Researcher: The target is the PH domain of sterol 3-beta-glucosyltransferase from Cryptococcus neoformans, and the binder is an antibody Fv.

Target sequence: LLVKSGPLHKKASRSKLNTKFWVVLKNDVLSWYESTSDPYFPKGNISLQYCHSCDAVSGTRFKVRTSERNYTFTADTESSRDEWVKAIQKVMF

Starting design: VH: QVQLVQSGAEVKKPGASVKVSCKAFGYTFTTYILHWVRQAPGQGLEWVGWIDLDDGENNYAQKFQGRVTMTRDTSISTAYMELSRLRSDDTAVYYCARKRGGIWFFHIWGQGTMVTVSS VL: DIQMTQSPSSVSASVGDRVTIACRASESSDDYPNWYQQRPGKAPQLLIYATKNRRSGVPSRFSGSGSGTDFTLTINSLQPEDFATYYCQQWELNALTFGGGTKLEIK

Numbering runs sequentially along each chain. What is the site like?

Modeller: Every structure here is a computed model, and every binding outcome is a prediction rather than a measurement. The site spans target strands carrying H52, D55, V57, R61, K63 and R65, and a neighbouring helix carrying K86, Q89 and M92. Binder residues are marked VH or VL, and each design is compared with the parent sequence, meaning the best one so far.

Researcher: Is VH I33→Y together with VH G101→N an upgrade?

Modeller: No, a predicted downgrade. The mutations enlarge side chains in CDR-H1 and CDR-H3, respectively. Neither this design nor the start has a reliable placement on the target, so contacts cannot explain the result, and neither mutation can be blamed alone.

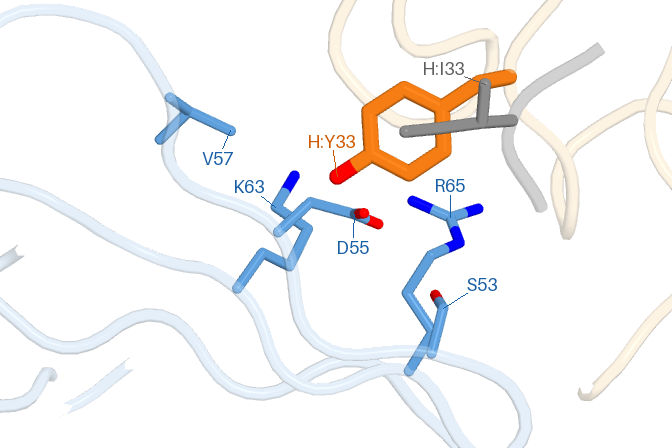
VH I33→Y, with the old side chain gray, the new one orange, and target S53, D55, V57, K63 and R65 blue. In every panel, a dashed line is a polar contact in that particular model; the text goes by what most predictions agree on, which may be fewer bonds.

Researcher: Claim: the VH D52→E design is a better binder than the parent sequence. Agree or disagree?

Modeller: Disagree; it is predicted to bind worse. Glutamate keeps the negative charge at this CDR-H2 position but adds a methylene. Reach may therefore matter, though both poses are too uncertain to show how.

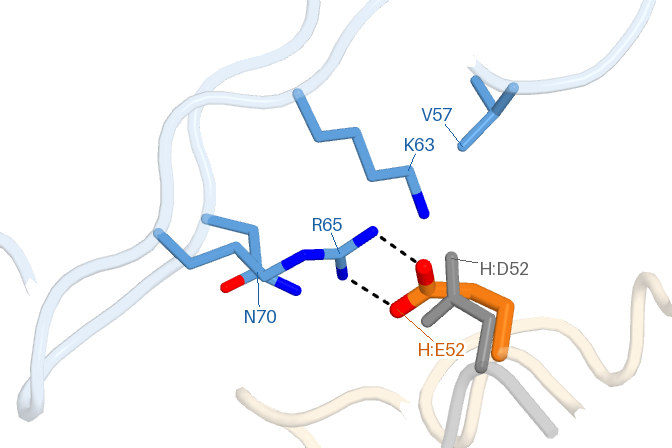
VH D52→E with target V57, K63, R65 and N70.

Researcher: Is the VL N94→T design worth synthesizing if my goal is tighter binding?

Modeller: Yes, the prediction makes it likely worth it. The complex now has a credible pose, with VL T94 in CDR-L3 resting against target A56. Threonine has a methyl group that asparagine lacks, which plausibly suits this small nonpolar neighbour. This design becomes the parent sequence.

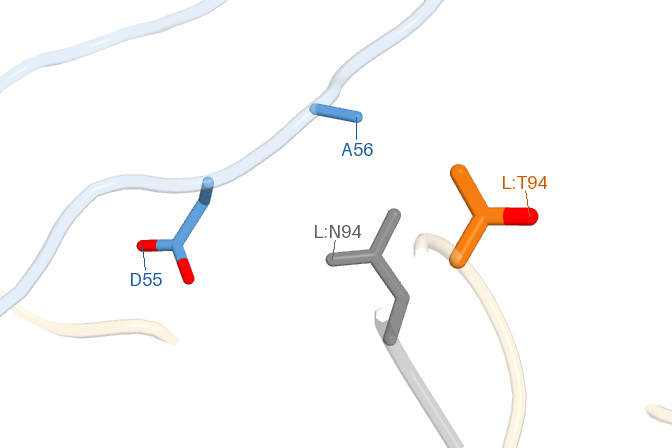
VL N94→T with target D55 and A56.

Researcher: Would the VH W50→M design bind the target less well than the parent sequence?

Modeller: Yes, far less well in the model. VH W50 in CDR-H2 only grazes target A56 and V57, yet with methionine the pose becomes uncertain. The rigid indole may support the surrounding binder loops in a way that a flexible side chain cannot.

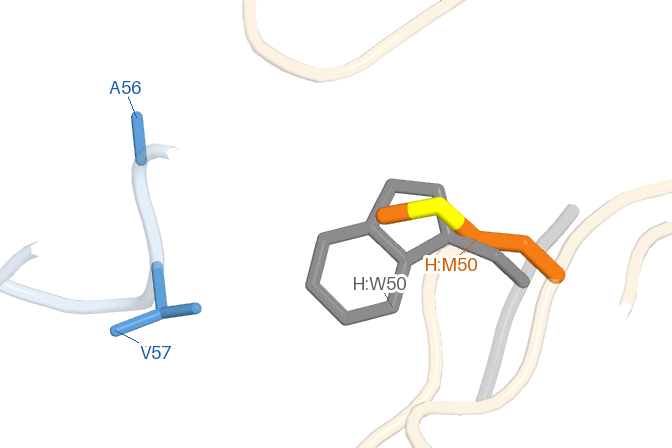
VH W50→M with target A56 and V57.

Researcher: Is VH Y32→R an upgrade?

Modeller: No, a large predicted downgrade. The CDR-H1 tyrosine lies against target H52, while the arginine design has no dependable pose. Likely costs are the loss of ring packing and a new positive charge near target R65.

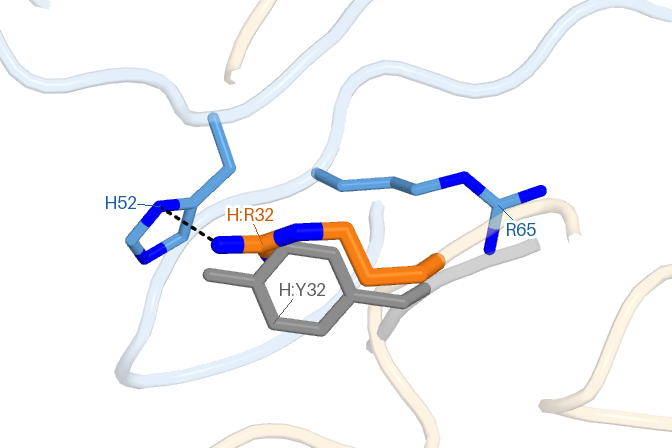
VH Y32→R with target H52 and R65.

Researcher: Claim: VH W104→R makes a better binder than the parent sequence. Agree or disagree?

Modeller: Agree, it is predicted to bind better, and the mutation is kept. The CDR-H3 tryptophan packs against target Q89, whereas arginine merely brushes target K86 and Q89, which hardly explains a gain. The benefit may be indirect: VH T31 now packs against target H52 and hydrogen-bonds to target S53 through its backbone, while CDR-H1 gives up bonds to the target backbone at T66 and S67.

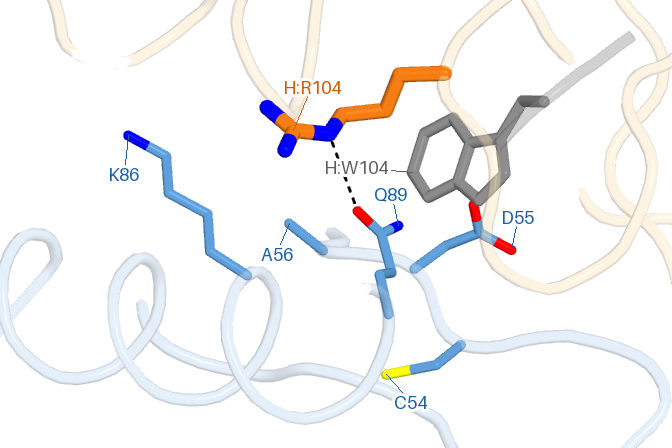
VH W104→R with target C54, D55, A56, K86 and Q89.

Researcher: Is VL P33→L worth synthesizing for tighter binding?

Modeller: Yes, likely worth it, as computed binding improves. Neither residue at this CDR-L1 position keeps a lasting contact with the target, so the contacts offer no explanation. Replacing proline may relax the loop or improve packing within the Fv. The leucine is carried forward.

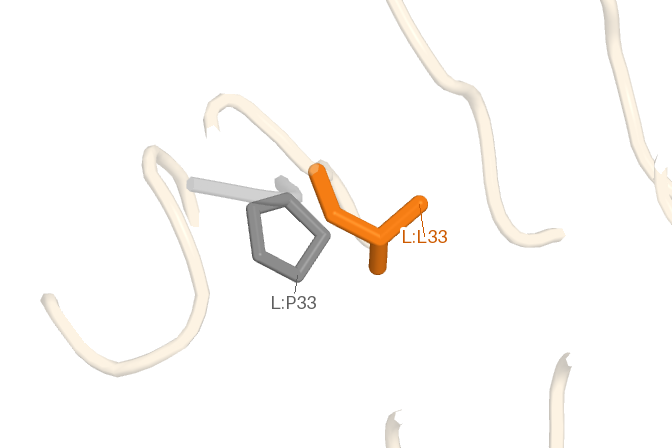
VL P33→L, with no target residue near enough to draw.

Researcher: Would VH R104→Y bind less well than the parent sequence?

Modeller: Yes, it is expected to bind less well. In place of arginine's light touch on the helix, tyrosine packs against target D55 and hydrogen-bonds to it. However, VH T31 loses its packing against target H52 and R65 and its bond to target S53, and CDR-H1 returns to the bonds seen with tryptophan. Both aromatic residues thus seem to favor a less useful seating of that loop, which could outweigh a local gain.

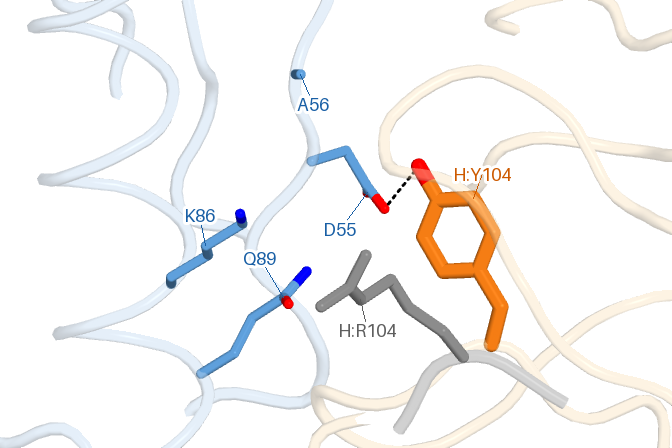
VH R104→Y with target D55, A56, K86 and Q89.

Researcher: Is VH E57→L an upgrade?

Modeller: No, the model gives a severe downgrade. This CDR-H2 glutamate forms salt bridges with target R61 and K63, and hydrogen-bonds to the side chain and backbone of target S58. Leucine's side chain can do none of that, which probably explains why no reliable pose remains.

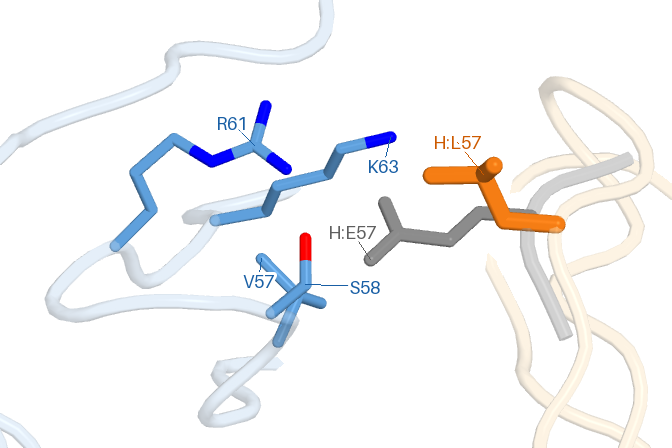
VH E57→L with target V57, S58, R61 and K63.

Researcher: Claim: the VH T31→R design binds better than the parent sequence. Agree or disagree?

Modeller: Disagree; predicted binding is about equal, so threonine stays. Arginine keeps the packing against target H52 and R65, and reaches further to bond with target N70 and the backbone of T66 and S67. Meanwhile VH E57 loses its salt bridge to target K63. That loss, or the cost of ordering a long side chain, may cancel the gains.

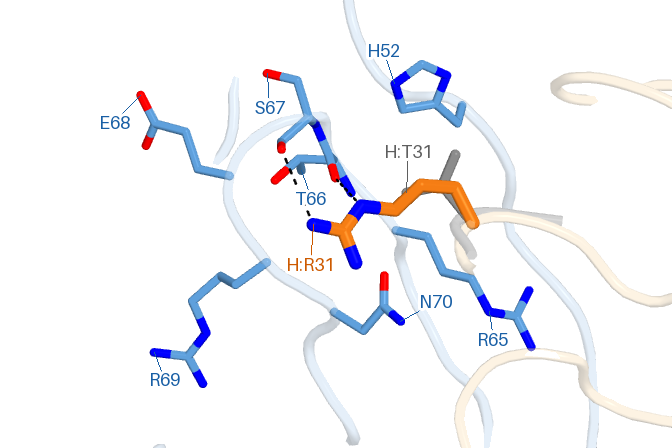
VH T31→R with target H52 and the stretch from R65 to N70.

Researcher: Is VH T30→Y worth synthesizing if I want tighter binding?

Modeller: No, it is predicted to bind worse. In CDR-H1, the backbone of VH T30 hydrogen-bonds to target N70, whereas tyrosine bonds to the backbone of target E68. Next door, VH T31 loses its packing against target H52 and R65 and its bond to target S53, suggesting that the bulky ring shifts the loop.

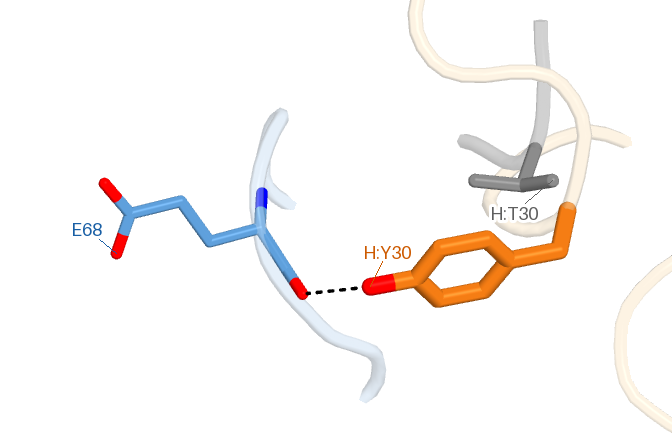
VH T30→Y with target E68.

Researcher: Would a design with VH G101→S and VL D30→P bind less well than the parent sequence?

Modeller: Yes, much less well by prediction. VH G101 makes a backbone-to-backbone hydrogen bond with target H52, which serine replaces with simple packing. VL D30 in CDR-L1 packs against target K86 and forms a salt bridge with it, while proline scarcely reaches that lysine. Either loss could matter, and this design cannot separate them.

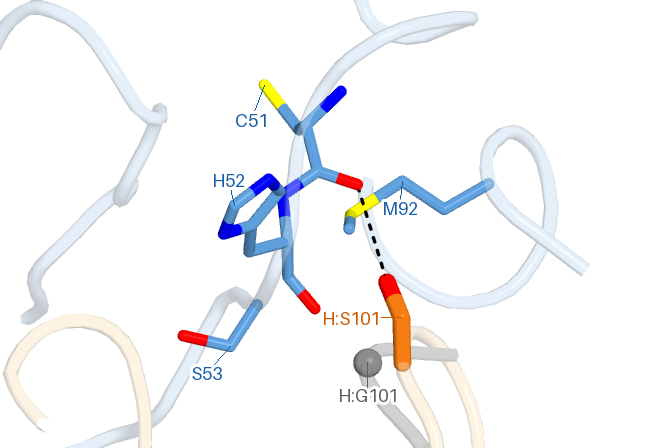
VH G101→S with target C51, H52, S53 and M92.

Researcher: Is VH D52→Q an upgrade?

Modeller: No, a steep downgrade in computed binding. Aspartate forms salt bridges with target K63 and R65. Glutamine still hydrogen-bonds to both and packs against target V57 and K63, but it is neutral. Target K63 also trades its salt bridge with VH E57 for one with VH D54. Since glutamate also fares worse in the starting design, this position appears to need both the charge and the short reach.

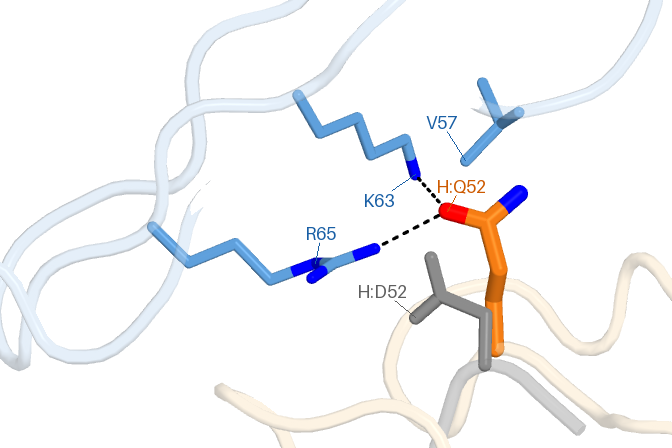
VH D52→Q with target V57, K63 and R65.

Researcher: Claim: VH E57→K gives a better binder than the parent sequence. Agree or disagree?

Modeller: Disagree; it is expected to bind far worse. Glutamate's links to target S58, R61 and K63 give way to an uncertain pose. Lysine would face like charges there, but neutral leucine also does very badly, so losing the carboxylate may be explanation enough.

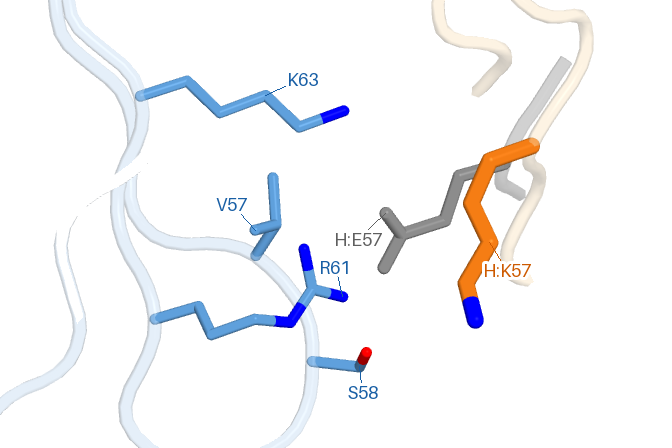
VH E57→K laid onto the earlier design's pose, with target V57, S58, R61 and K63.

Researcher: Is the VH T31→I design worth synthesizing for tighter binding?

Modeller: No, the model suggests it binds worse. Isoleucine still leans on target H52, but the hydrogen bonds to target H52 and S53 and the packing against target R65 disappear. Target K63 again switches from VH E57 to VH D54. Threonine and arginine both preserve the backbone bond to target S53, so a polar residue that maintains it seems preferable.

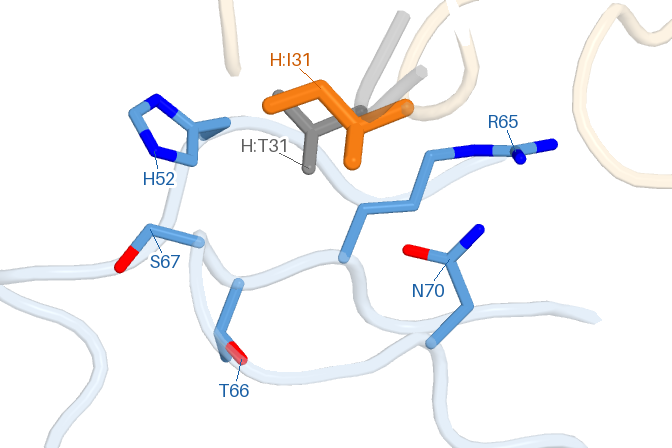
VH T31→I with target H52, R65, T66, S67 and N70.

Researcher: Would VH R100→G with VH G101→R bind less well than the parent sequence?

Modeller: No, it is predicted to bind better, and both mutations are kept. In effect, the arginine moves one step along CDR-H3. VH R100 only skims target F93, and the glycine replacing it has no stable contact. VH R101 gives up glycine's backbone bond to target H52, but packs against target H52 and M92 and hydrogen-bonds to the target backbone at L48, C51 and M92.

Arginine is well suited to donating bonds to backbone carbonyls, which may outweigh losses elsewhere, including the salt bridge from VH E57 to target K63. The new glycine may also help the loop bend, so the credit belongs to the pair.

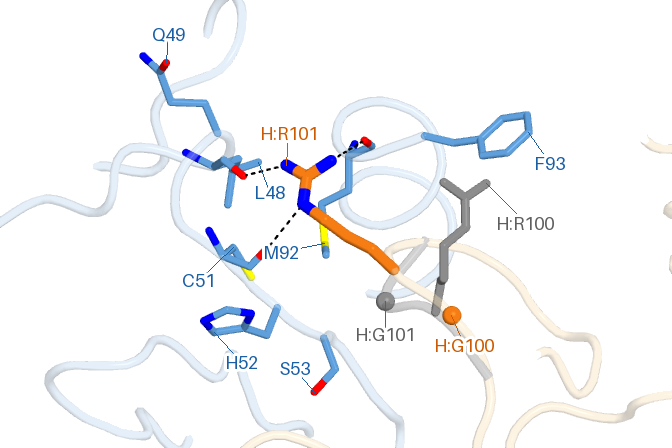
VH R100→G and VH G101→R with target L48, C51, H52, M92, F93 and their neighbours.

Researcher: Is VH T31→S together with VH R101→N an upgrade?

Modeller: No, a large predicted downgrade. Serine keeps threonine's contacts and adds bonds to target H52 and the backbone of target T66. Asparagine retains target C51 and H52 but loses L48 and M92, and VH Y32 loses its bond to the backbone of target H52. The shorter reach at VH position 101 is a plausible cause, though neither mutation is seen alone.

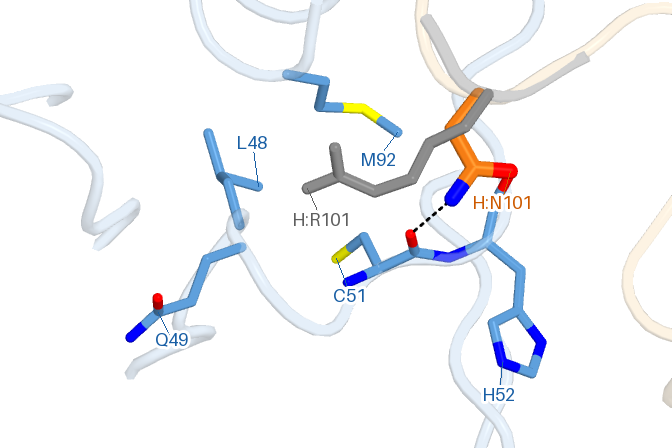
VH R101→N with target L48, Q49, C51, H52 and M92.

Researcher: Which design ranks best overall?

Modeller: The one combining VH R100→G, G101→R and W104→R with VL P33→L and N94→T. It is predicted to bind far better than the start, and its interface is modelled with confidence.

Final design: VH: QVQLVQSGAEVKKPGASVKVSCKAFGYTFTTYILHWVRQAPGQGLEWVGWIDLDDGENNYAQKFQGRVTMTRDTSISTAYMELSRLRSDDTAVYYCARKGRGIRFFHIWGQGTMVTVSS VL: DIQMTQSPSSVSASVGDRVTIACRASESSDDYLNWYQQRPGKAPQLLIYATKNRRSGVPSRFSGSGSGTDFTLTINSLQPEDFATYYCQQWELTALTFGGGTKLEIK

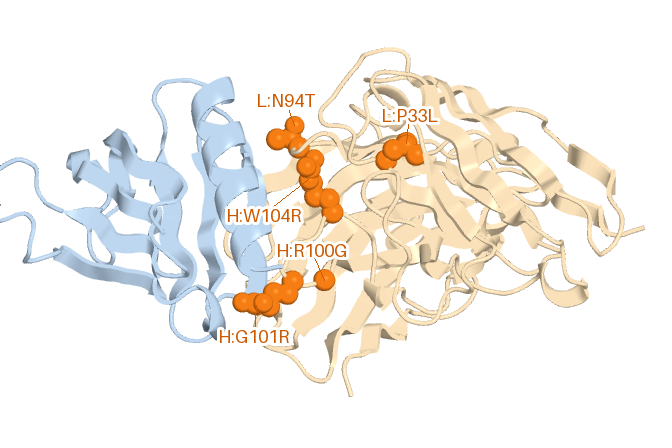
The whole final complex, with the target pale blue, the binder pale orange and side chains that differ from the start as orange spheres.

Researcher: What does this target want from a binder?

Modeller: The predictions favor an acidic CDR-H2 facing the target's basic strands: a short aspartate at VH 52 for target K63 and R65, and glutamate at VH 57 for target S58 and R61. Other modelled salt bridges, whose individual value is unknown, join VH D55 to target K63, VH K99 to target D55, and VL D30 to target K86.

Around target H52, they favor a polar residue at VH 31, tyrosine at VH 32, and arginine at VH 101 beside glycine at VH 100, reaching the target backbone. Target A56 and V57 suit threonine at VL 94 and tryptophan at VH 50, while VH I103 and VL Y49 provide nonpolar packing for target F93. Arginine at VH 104 and leucine at VL 33 are also favored, apparently for indirect reasons.

The predictions argue against neutralizing VH D52 or E57, reversing the latter's charge, removing the rings of VH Y32 or W50, and placing bulky aromatics at VH 30 or 104, where a new local contact comes with lost contacts in CDR-H1.